Biochemist: Which surface of the target, an antitoxin, does this nanobody cover?

Structural biologist: A mostly helical face, with a largely nonpolar stretch near the N-terminus beside an acidic helix. Nothing has been assayed; all structures and effects on binding are a model's predictions.

Biochemist: Here are the sequences, numbered consecutively along each chain, without an antibody scheme.

Target: MSSNLPLAVDIADTVARAKEKHSPVDVHAKAKELHEAYPDADATHSDIAEVLLDETKDAGVQEGDGRPGRK

Starting nanobody: QVQLQESGGGLVQAGGSLRLSCAASGRSISSYIVGWFRQAPGKEREFVATVFRSPALVVYADFVKGRFTLSRDNAKNMVYLQMNSLKPEDTAVYYCGALKDPQGPTDPEAYDYWGQGTQVTVSS

Predicted complex (target, then binder):
Amino acid sequence: MSSNLPLAVDIADTVARAKEKHSPVDVHAKAKELHEAYPDADATHSDIAEVLLDETKDAGVQEGDGRPGRK
Amino acid sequence: QVQLQESGGGLVQAGGSLRLSCAASGRSISSYIVGWFRQAPGKEREFVATVFRSPALVVYADFVKGRFTLSRDNAKNMVYLQMNSLKPEDTAVYYCGALKDPQGPTDPEAYDYWGQGTQVTVSS
């Protein structure tokens, strides 16, 4: 049984929090974390990373691990 | 800013199929999270399916159980809901909505823009 609902909510919340705090998102590290947190979702690590990339770009949130000069 | 228009509804027998379309104008649909919702008489608007800006992740309500498929075609500025194995309880007005900020992707109160709806009626 698979459900993407809890995963989708957490993706949305992750981007919203990053936008509010003006903090970057390490997309690949976060995708791994989310993939592990939601074993019932039928999304792969790569799917989650792709979604996070698009949502952070749209929200004006920078990619990266927070180190200066990363875009 | 974006205007949405649903089409493809109608009368169909139980077990049948319909393909709903959501046509966007004024702005590119690629800029929005897009959701399908439905409302039966006397009930609240209910989440059916949502796609993020990336097509890699689509979320369905539990009652869908693999019967519906949401897809987006950004080049045509269209979003589709393919509905198979329809049941009488699927009878409702179906709405497409567009969401700019990602919070609340399954919550109808979070959505910024709505179409006028298309009626789906499933007879037994």
């Amino acid at each position: 049984m698979s459900s993407n609902l809890p995963l989708a909510v957490d993706i949305a919340d992750t981007v919203a929090r990053a936008k509010e705090k003006h903090s970057p998102v390490d997309v690949h590290a976060k995708a791994k974390e989310l993939h592990e947190a939601y074993p019932d979702a039928d999304a792969t690590h790569s799917d989650i990373a792709e979604v996070l990339l698009d949502e952070t770009k749209d929200a004006g949130v920078q990619e990266g691990d927070g180190r200066p000069g990363r875009k | 800013q974006v205007q949405l228009q649903e089409s493809g509804g109608g009368l169909v027998q139980a077990g049948g199929s319909l393909r709903l379309s959501c046509a966007a104008s004024g702005r590119s649909i690629s800029s929005y999270i897009v959701g399908w919702f439905r409302q039966a008489p006397g009930k609240e608007r209910e989440f059916v399916a949502t796609v993020f800006r990336s097509p890699a992740l689509v979320v369905y309500a539990d009652f869908v159980k693999g019967r519906f498929t949401l897809s987006r075609d950004n080049a045509k500025n269209m979003v589709y809901l393919q509905m198979n194995s329809l049941k009488p309880e699927d009878t409702a007005v179906y709405y497409c909505g567009a969401l700019k900020d990602p919070q609340g992707p399954t919550d109808p109160e979070a959505y910024d823009y709505w179409g006028q709806g298309t009626q789906v009626t499933v007879s037994s």

What do the nanobody swaps Arg53Lys and Val59Lys, both in CDR2, do together?

Structural biologist: Predicted binding is sharply reduced. Arg53 forms salt bridges with the target's Glu55 and Asp58, while Val59 rests against its Asn4, Leu5 and Ala8. The mutant cannot be placed reliably. Lysine preserves the charge at 53 but adds one beside nonpolar surface at 59; either swap could be responsible.

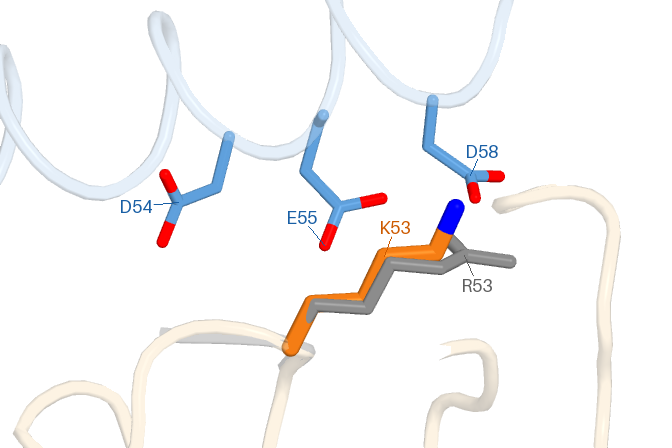
Arg53Lys, laid onto the parent's pose near Asp54, Glu55 and Asp58, with the old side chain gray, the new orange and target residues blue. Only one of the repeated predictions is pictured each time, with dashes for its possible hydrogen bonds; a bond that most other predictions lack is treated as absent in the text.

Biochemist: What about Ser54Val in CDR2 with Pro105Glu in CDR3?

Structural biologist: That pair is predicted to be very damaging. Ser54 hydrogen-bonds to the target's Glu50, and Pro105 contacts its Ala12. No dependable pose emerges. Valine lacks the hydroxyl, and glutamate brings negative charge toward an acidic target, so both are suspects.

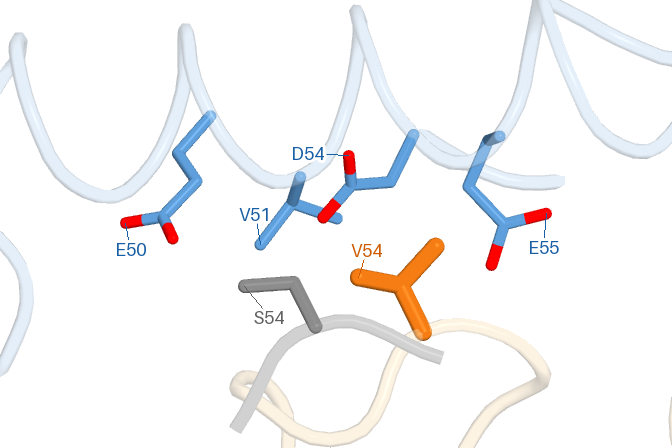
Ser54Val with the target's Glu50, Val51, Asp54 and Glu55.

Biochemist: And Glu109Ser in CDR3?

Structural biologist: Predicted binding is essentially unchanged. Neither side chain makes lasting contact with the target, although the binder's Leu57 trades target Leu7 for Ala8. The parent sequence, our best so far, stays as it is.

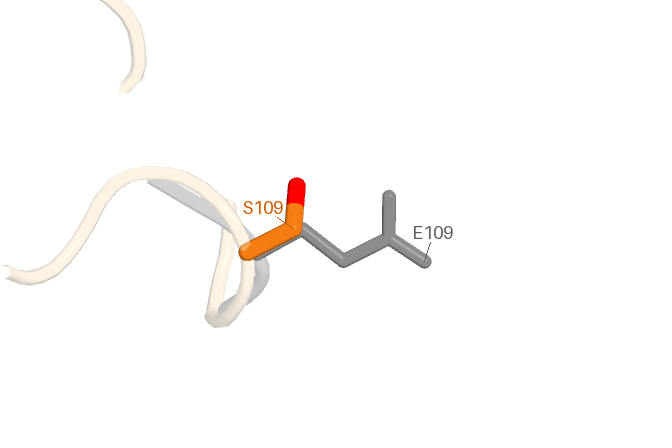
Glu109Ser, with no target residue near enough to draw.

Biochemist: How does Ala56Gly in CDR2 fare with Asp101Glu in CDR3?

Structural biologist: The mutant is less likely to bind, by the model. Ala56 lies against the target's Asp47 and Glu50, and Asp101 pairs with its Lys19. The pose becomes uncertain, perhaps because glycine loosens the loop or the longer acid fits poorly.

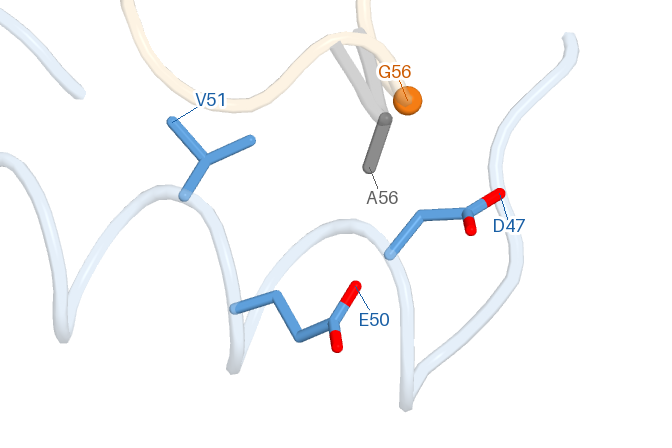
Ala56Gly with the target's Asp47, Glu50 and Val51.

Biochemist: Pro55Leu, in CDR2?

Structural biologist: Predicted binding is reduced. Pro55 only grazes the target's Glu50, and leucine finds no consistent partner. So small a contact explains little; proline's ring may instead hold the loop in shape.

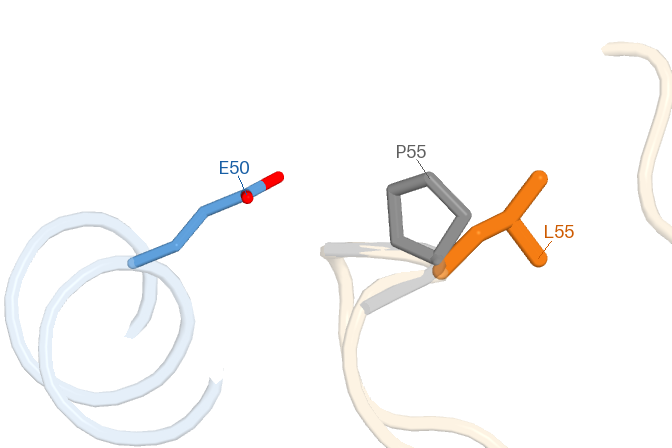
Pro55Leu with the target's Glu50.

Biochemist: What happens with Pro102Phe in CDR3?

Structural biologist: It is predicted to be damaging. Pro102 nestles against the target's Ala12 and Val15, whereas the mutant has no trustworthy pose. Phenylalanine is also nonpolar, so I suspect excess bulk or lost backbone rigidity.

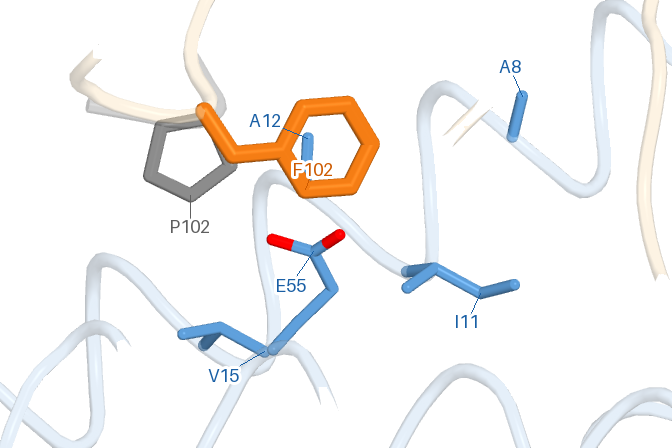
Pro102Phe with the target's Ala8, Ile11, Ala12, Val15 and Glu55.

Biochemist: And Arg53Asn alone?

Structural biologist: By the model, that mutant is far less likely to bind. Its placement is unresolved. Short, neutral asparagine cannot reproduce arginine's salt bridges to the target's Glu55 and Asp58, suggesting that this CDR2 position needs reach and positive charge.

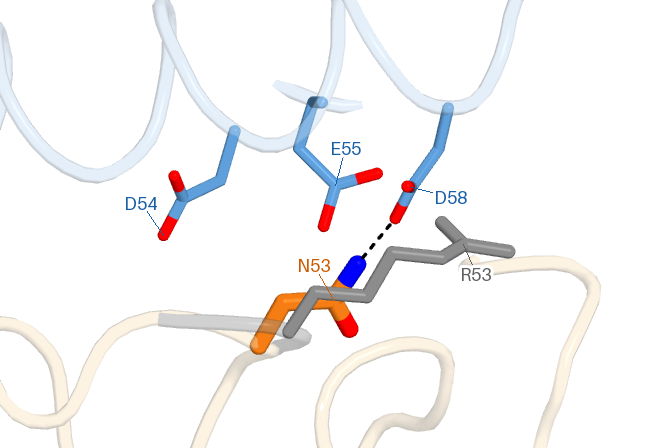
Arg53Asn with the target's Asp54, Glu55 and Asp58.

Biochemist: How about Leu57Ser in CDR2, with Pro102Met and Gln103Phe in CDR3?

Structural biologist: Predicted binding is greatly reduced. Leu57 covers the target's Asn4, Leu7 and Val51, while Pro102 and Gln103 lie along the helix bearing Ala12 and Ala16. No convincing pose remains. Serine gives up nonpolar surface and the other swaps add bulk, but their effects cannot be separated.

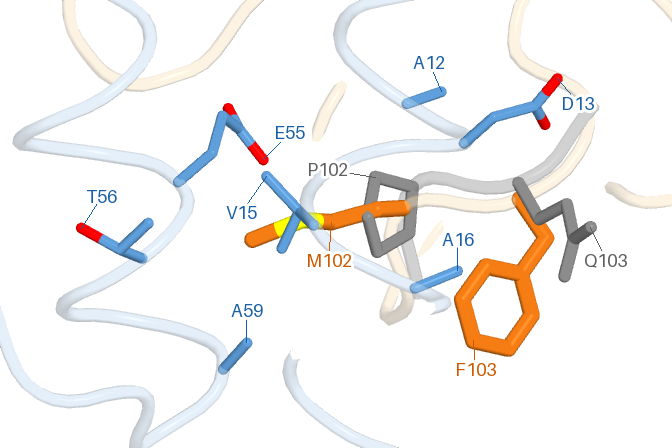
Pro102Met and Gln103Phe, laid onto the parent's pose near the target's Ala12, Asp13, Val15 and Ala16.

Biochemist: Take Ser54Gly and Leu57Met in CDR2, plus Thr106Ser in CDR3.

Structural biologist: The combination is predicted to be damaging. Gly54 loses serine's hydrogen bond to the target's Glu50 and merely brushes Asp54. Met57 keeps target Leu7 and Val51, leaves Asn4 and reaches Ile11 and Ile48. Ser106 retains threonine's contact with target Leu5, which the binder's Phe47 now also meets. However, the binder's Val58 loses its backbone hydrogen bond to Asn4. The new packing may not repay the lost hydrogen bonds.

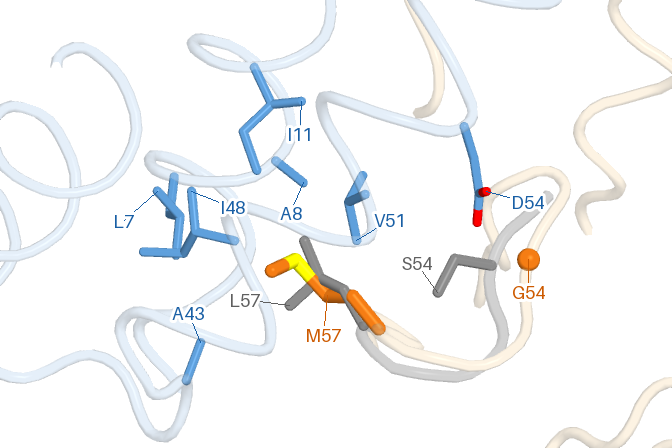
Leu57Met and Ser54Gly with the target's Leu7, Ile11, Ile48, Val51 and Asp54.

Biochemist: Phe52Arg with Val59Thr, both in CDR2?

Structural biologist: This mutant is much less likely to bind, by the model. Phe52 spans the target's Ala8, Ile11, Val51 and Glu55, and Val59 sits by its Leu5 and Ala8. Both swaps put polar groups against largely nonpolar surface, which may be why no clear pose is found.

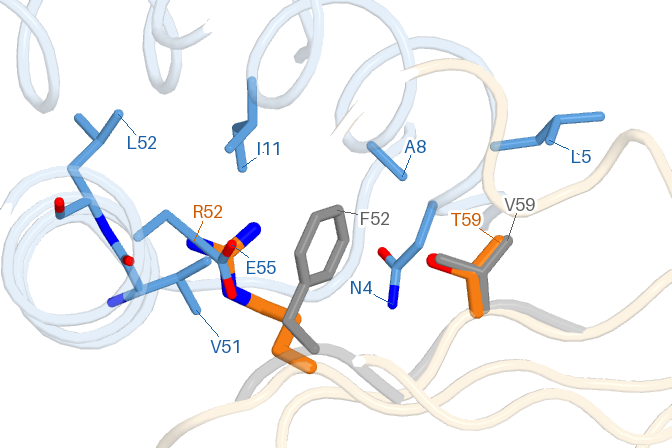
Phe52Arg and Val59Thr, laid onto the parent's pose near the target's Leu5, Ala8, Ile11, Val51 and Glu55.

Biochemist: What of Phe52Met, Leu57Phe and Pro102Val?

Structural biologist: Together they are predicted to be severely damaging. All three positions face nonpolar target residues and remain nonpolar, yet the mutant cannot be confidently positioned. Shape probably matters as well as hydrophobicity, though no single swap can be blamed.

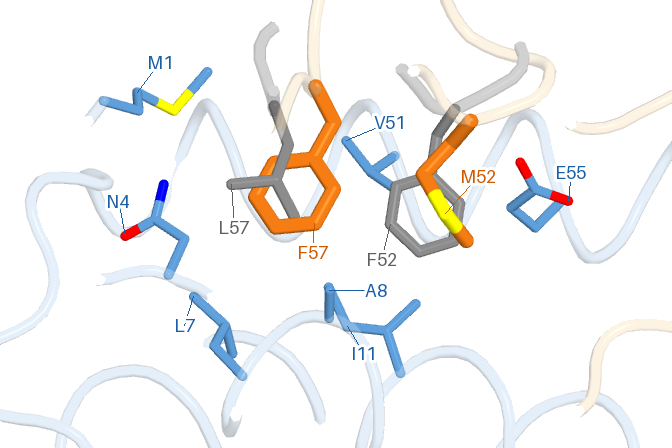
Leu57Phe and Phe52Met with the target's Asn4, Leu7, Ala8, Ile11 and Val51.

Biochemist: And Ala56Arg and Val58Ile in CDR2, with Ala110Tyr in CDR3?

Structural biologist: Predicted binding is improved, and this becomes the parent sequence. Where alanine simply touched the target's Asp47 and Glu50, Arg56 forms salt bridges with them. Ile58 keeps the backbone bond to target Asn4, and position 110 still has no regular partner. Elsewhere, the binder's Leu57 gains Ala8, its Ile33 leaves Glu55, and its Phe52 leaves Ile11 and Val51. Charge pairing is the likeliest benefit, but no mutant isolates it.

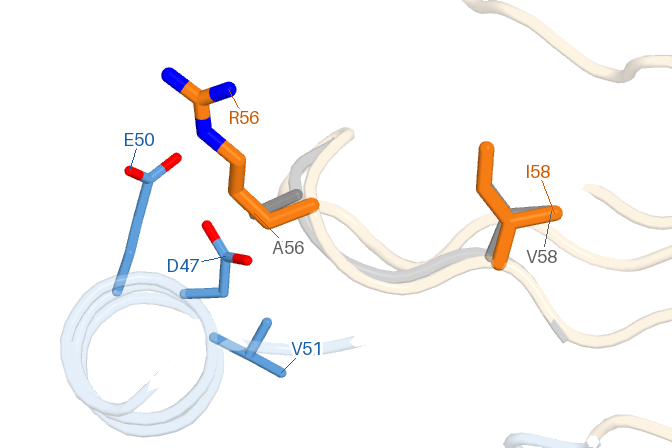
Ala56Arg and Val58Ile with the target's Asp47, Glu50 and Val51.

Biochemist: What does Ile58Thr do alongside Gln103Gly and Pro108Tyr in CDR3?

Structural biologist: Predicted binding is heavily reduced. Thr58 preserves the backbone bond, and position 108 makes no persistent contact before or after. Gln103 rested on the target's Ala16, whereas glycine only skims Ala12 and Ala16. The binder's Ile33 and Phe52 regain their lost contacts, so contacts hardly explain the size of the drop. Removing a proline and adding a glycine may unsettle CDR3.

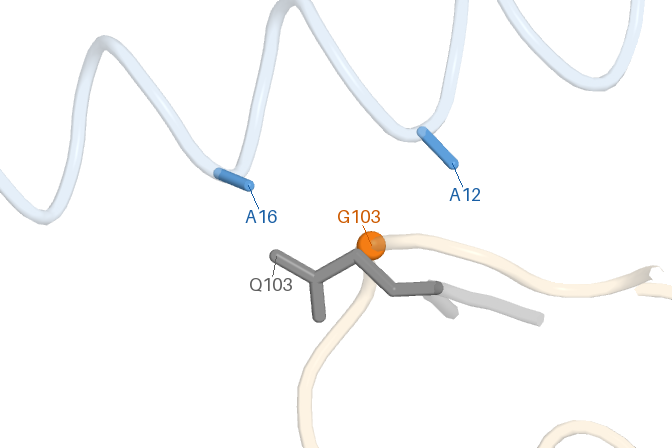
Gln103Gly with the target's Ala12 and Ala16.

Biochemist: Pro105Leu, on its own?

Structural biologist: It is predicted to be advantageous, and is carried forward. In this parent, Pro105 has no stable contact; leucine just reaches the target's Ala8. The binder's Ile33 recovers Glu55 and its Phe52 recovers Ile11 and Val51, while its Leu57 loses Val51 and its Lys100 loses a salt bridge to Asp58. The gain may come from the loops resettling, since leucine's own contact is faint.

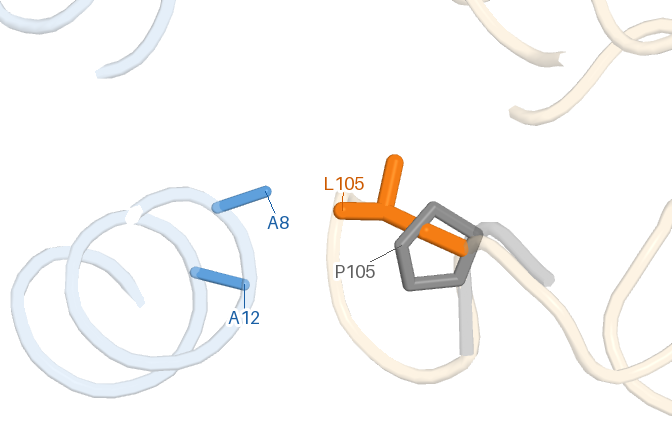
Pro105Leu with the target's Ala8 and Ala12.

Biochemist: What about Phe52Ala?

Structural biologist: Predicted binding is drastically reduced. The ring lies across the target's Ala8, Ile11, Val51 and Glu55, and without it no credible pose appears. Alanine is probably too small to bridge the two helices.

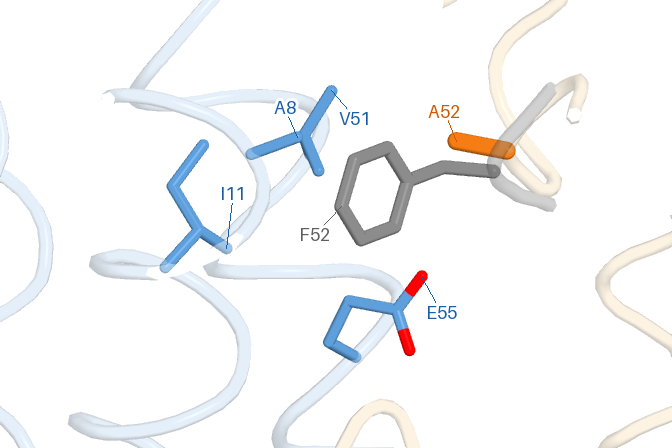
Phe52Ala with the target's Ala8, Ile11, Val51 and Glu55.

Biochemist: And Ile29Leu with Ile33Leu, in CDR1?

Structural biologist: The mutant is more likely to bind, by the model, so both swaps are kept. Position 29 has no steady partner either way, and Leu33 touches the target's Glu55 more lightly than isoleucine did. The binder's Leu57 regains Val51 but leaves Leu7, and its Lys100 pairs with Asp58 again. Its Phe52 loses Ile11, and its Arg53 loses a backbone hydrogen bond to Glu55. These mixed changes offer no clear explanation.

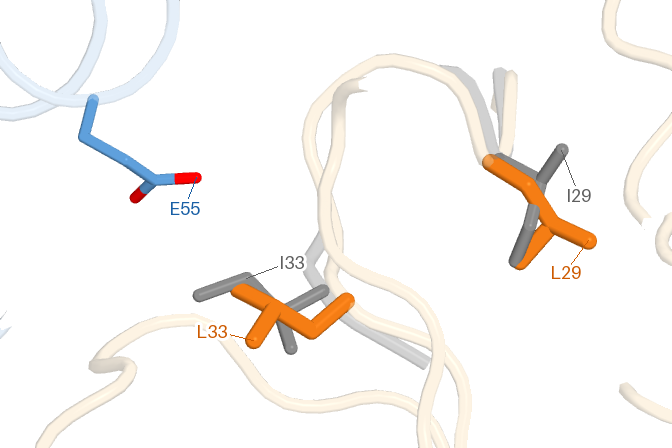
Ile33Leu and Ile29Leu with the target's Glu55.

Biochemist: Which design is best overall?

Structural biologist: That last mutant, carrying Ile29Leu, Ile33Leu, Ala56Arg, Val58Ile, Pro105Leu and Ala110Tyr. Its predicted binding is greatly improved over the start, with a confidently modelled interface.

Final nanobody: QVQLQESGGGLVQAGGSLRLSCAASGRSLSSYLVGWFRQAPGKEREFVATVFRSPRLIVYADFVKGRFTLSRDNAKNMVYLQMNSLKPEDTAVYYCGALKDPQGLTDPEYYDYWGQGTQVTVSS

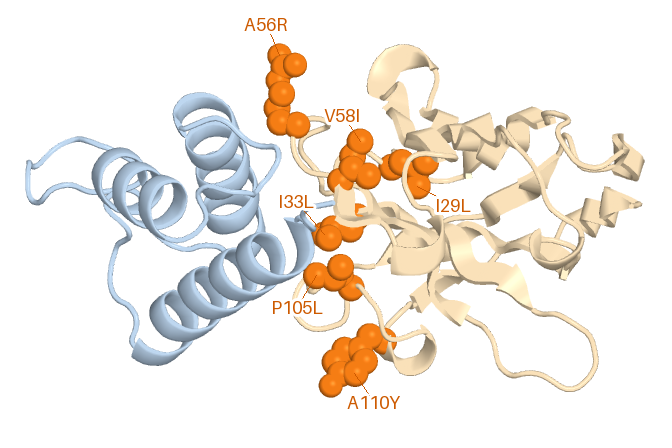
The final complex, with the target pale blue, the binder pale orange and side chains that differ from the start as orange spheres.

Biochemist: So what does this target want from a binder?

Structural biologist: The predictions favor positive charge facing its acidic helix: the binder's Arg53 at Glu55 and Asp58, Lys100 at Asp58, and probably Arg56 at Asp47 and Glu50, with Ser54's hydroxyl also meeting Glu50. They favor well-fitted nonpolar side chains alongside: Phe52 and Leu57 over the target's Ala8 and Val51, and Val59 on its Leu5, while the backbone at binder position 58 bonds to Asn4. In CDR3, they favor compact Pro102 on target Ala12, Gln103 hydrogen-bonding to Asp13, and leucine at 105. They argue against shrinking Phe52, neutralizing Arg53, or putting leucine at 55 or phenylalanine at 102. Less certainly, since those swaps came in groups, they discourage new glycines in the loops and polar groups on the nonpolar patch.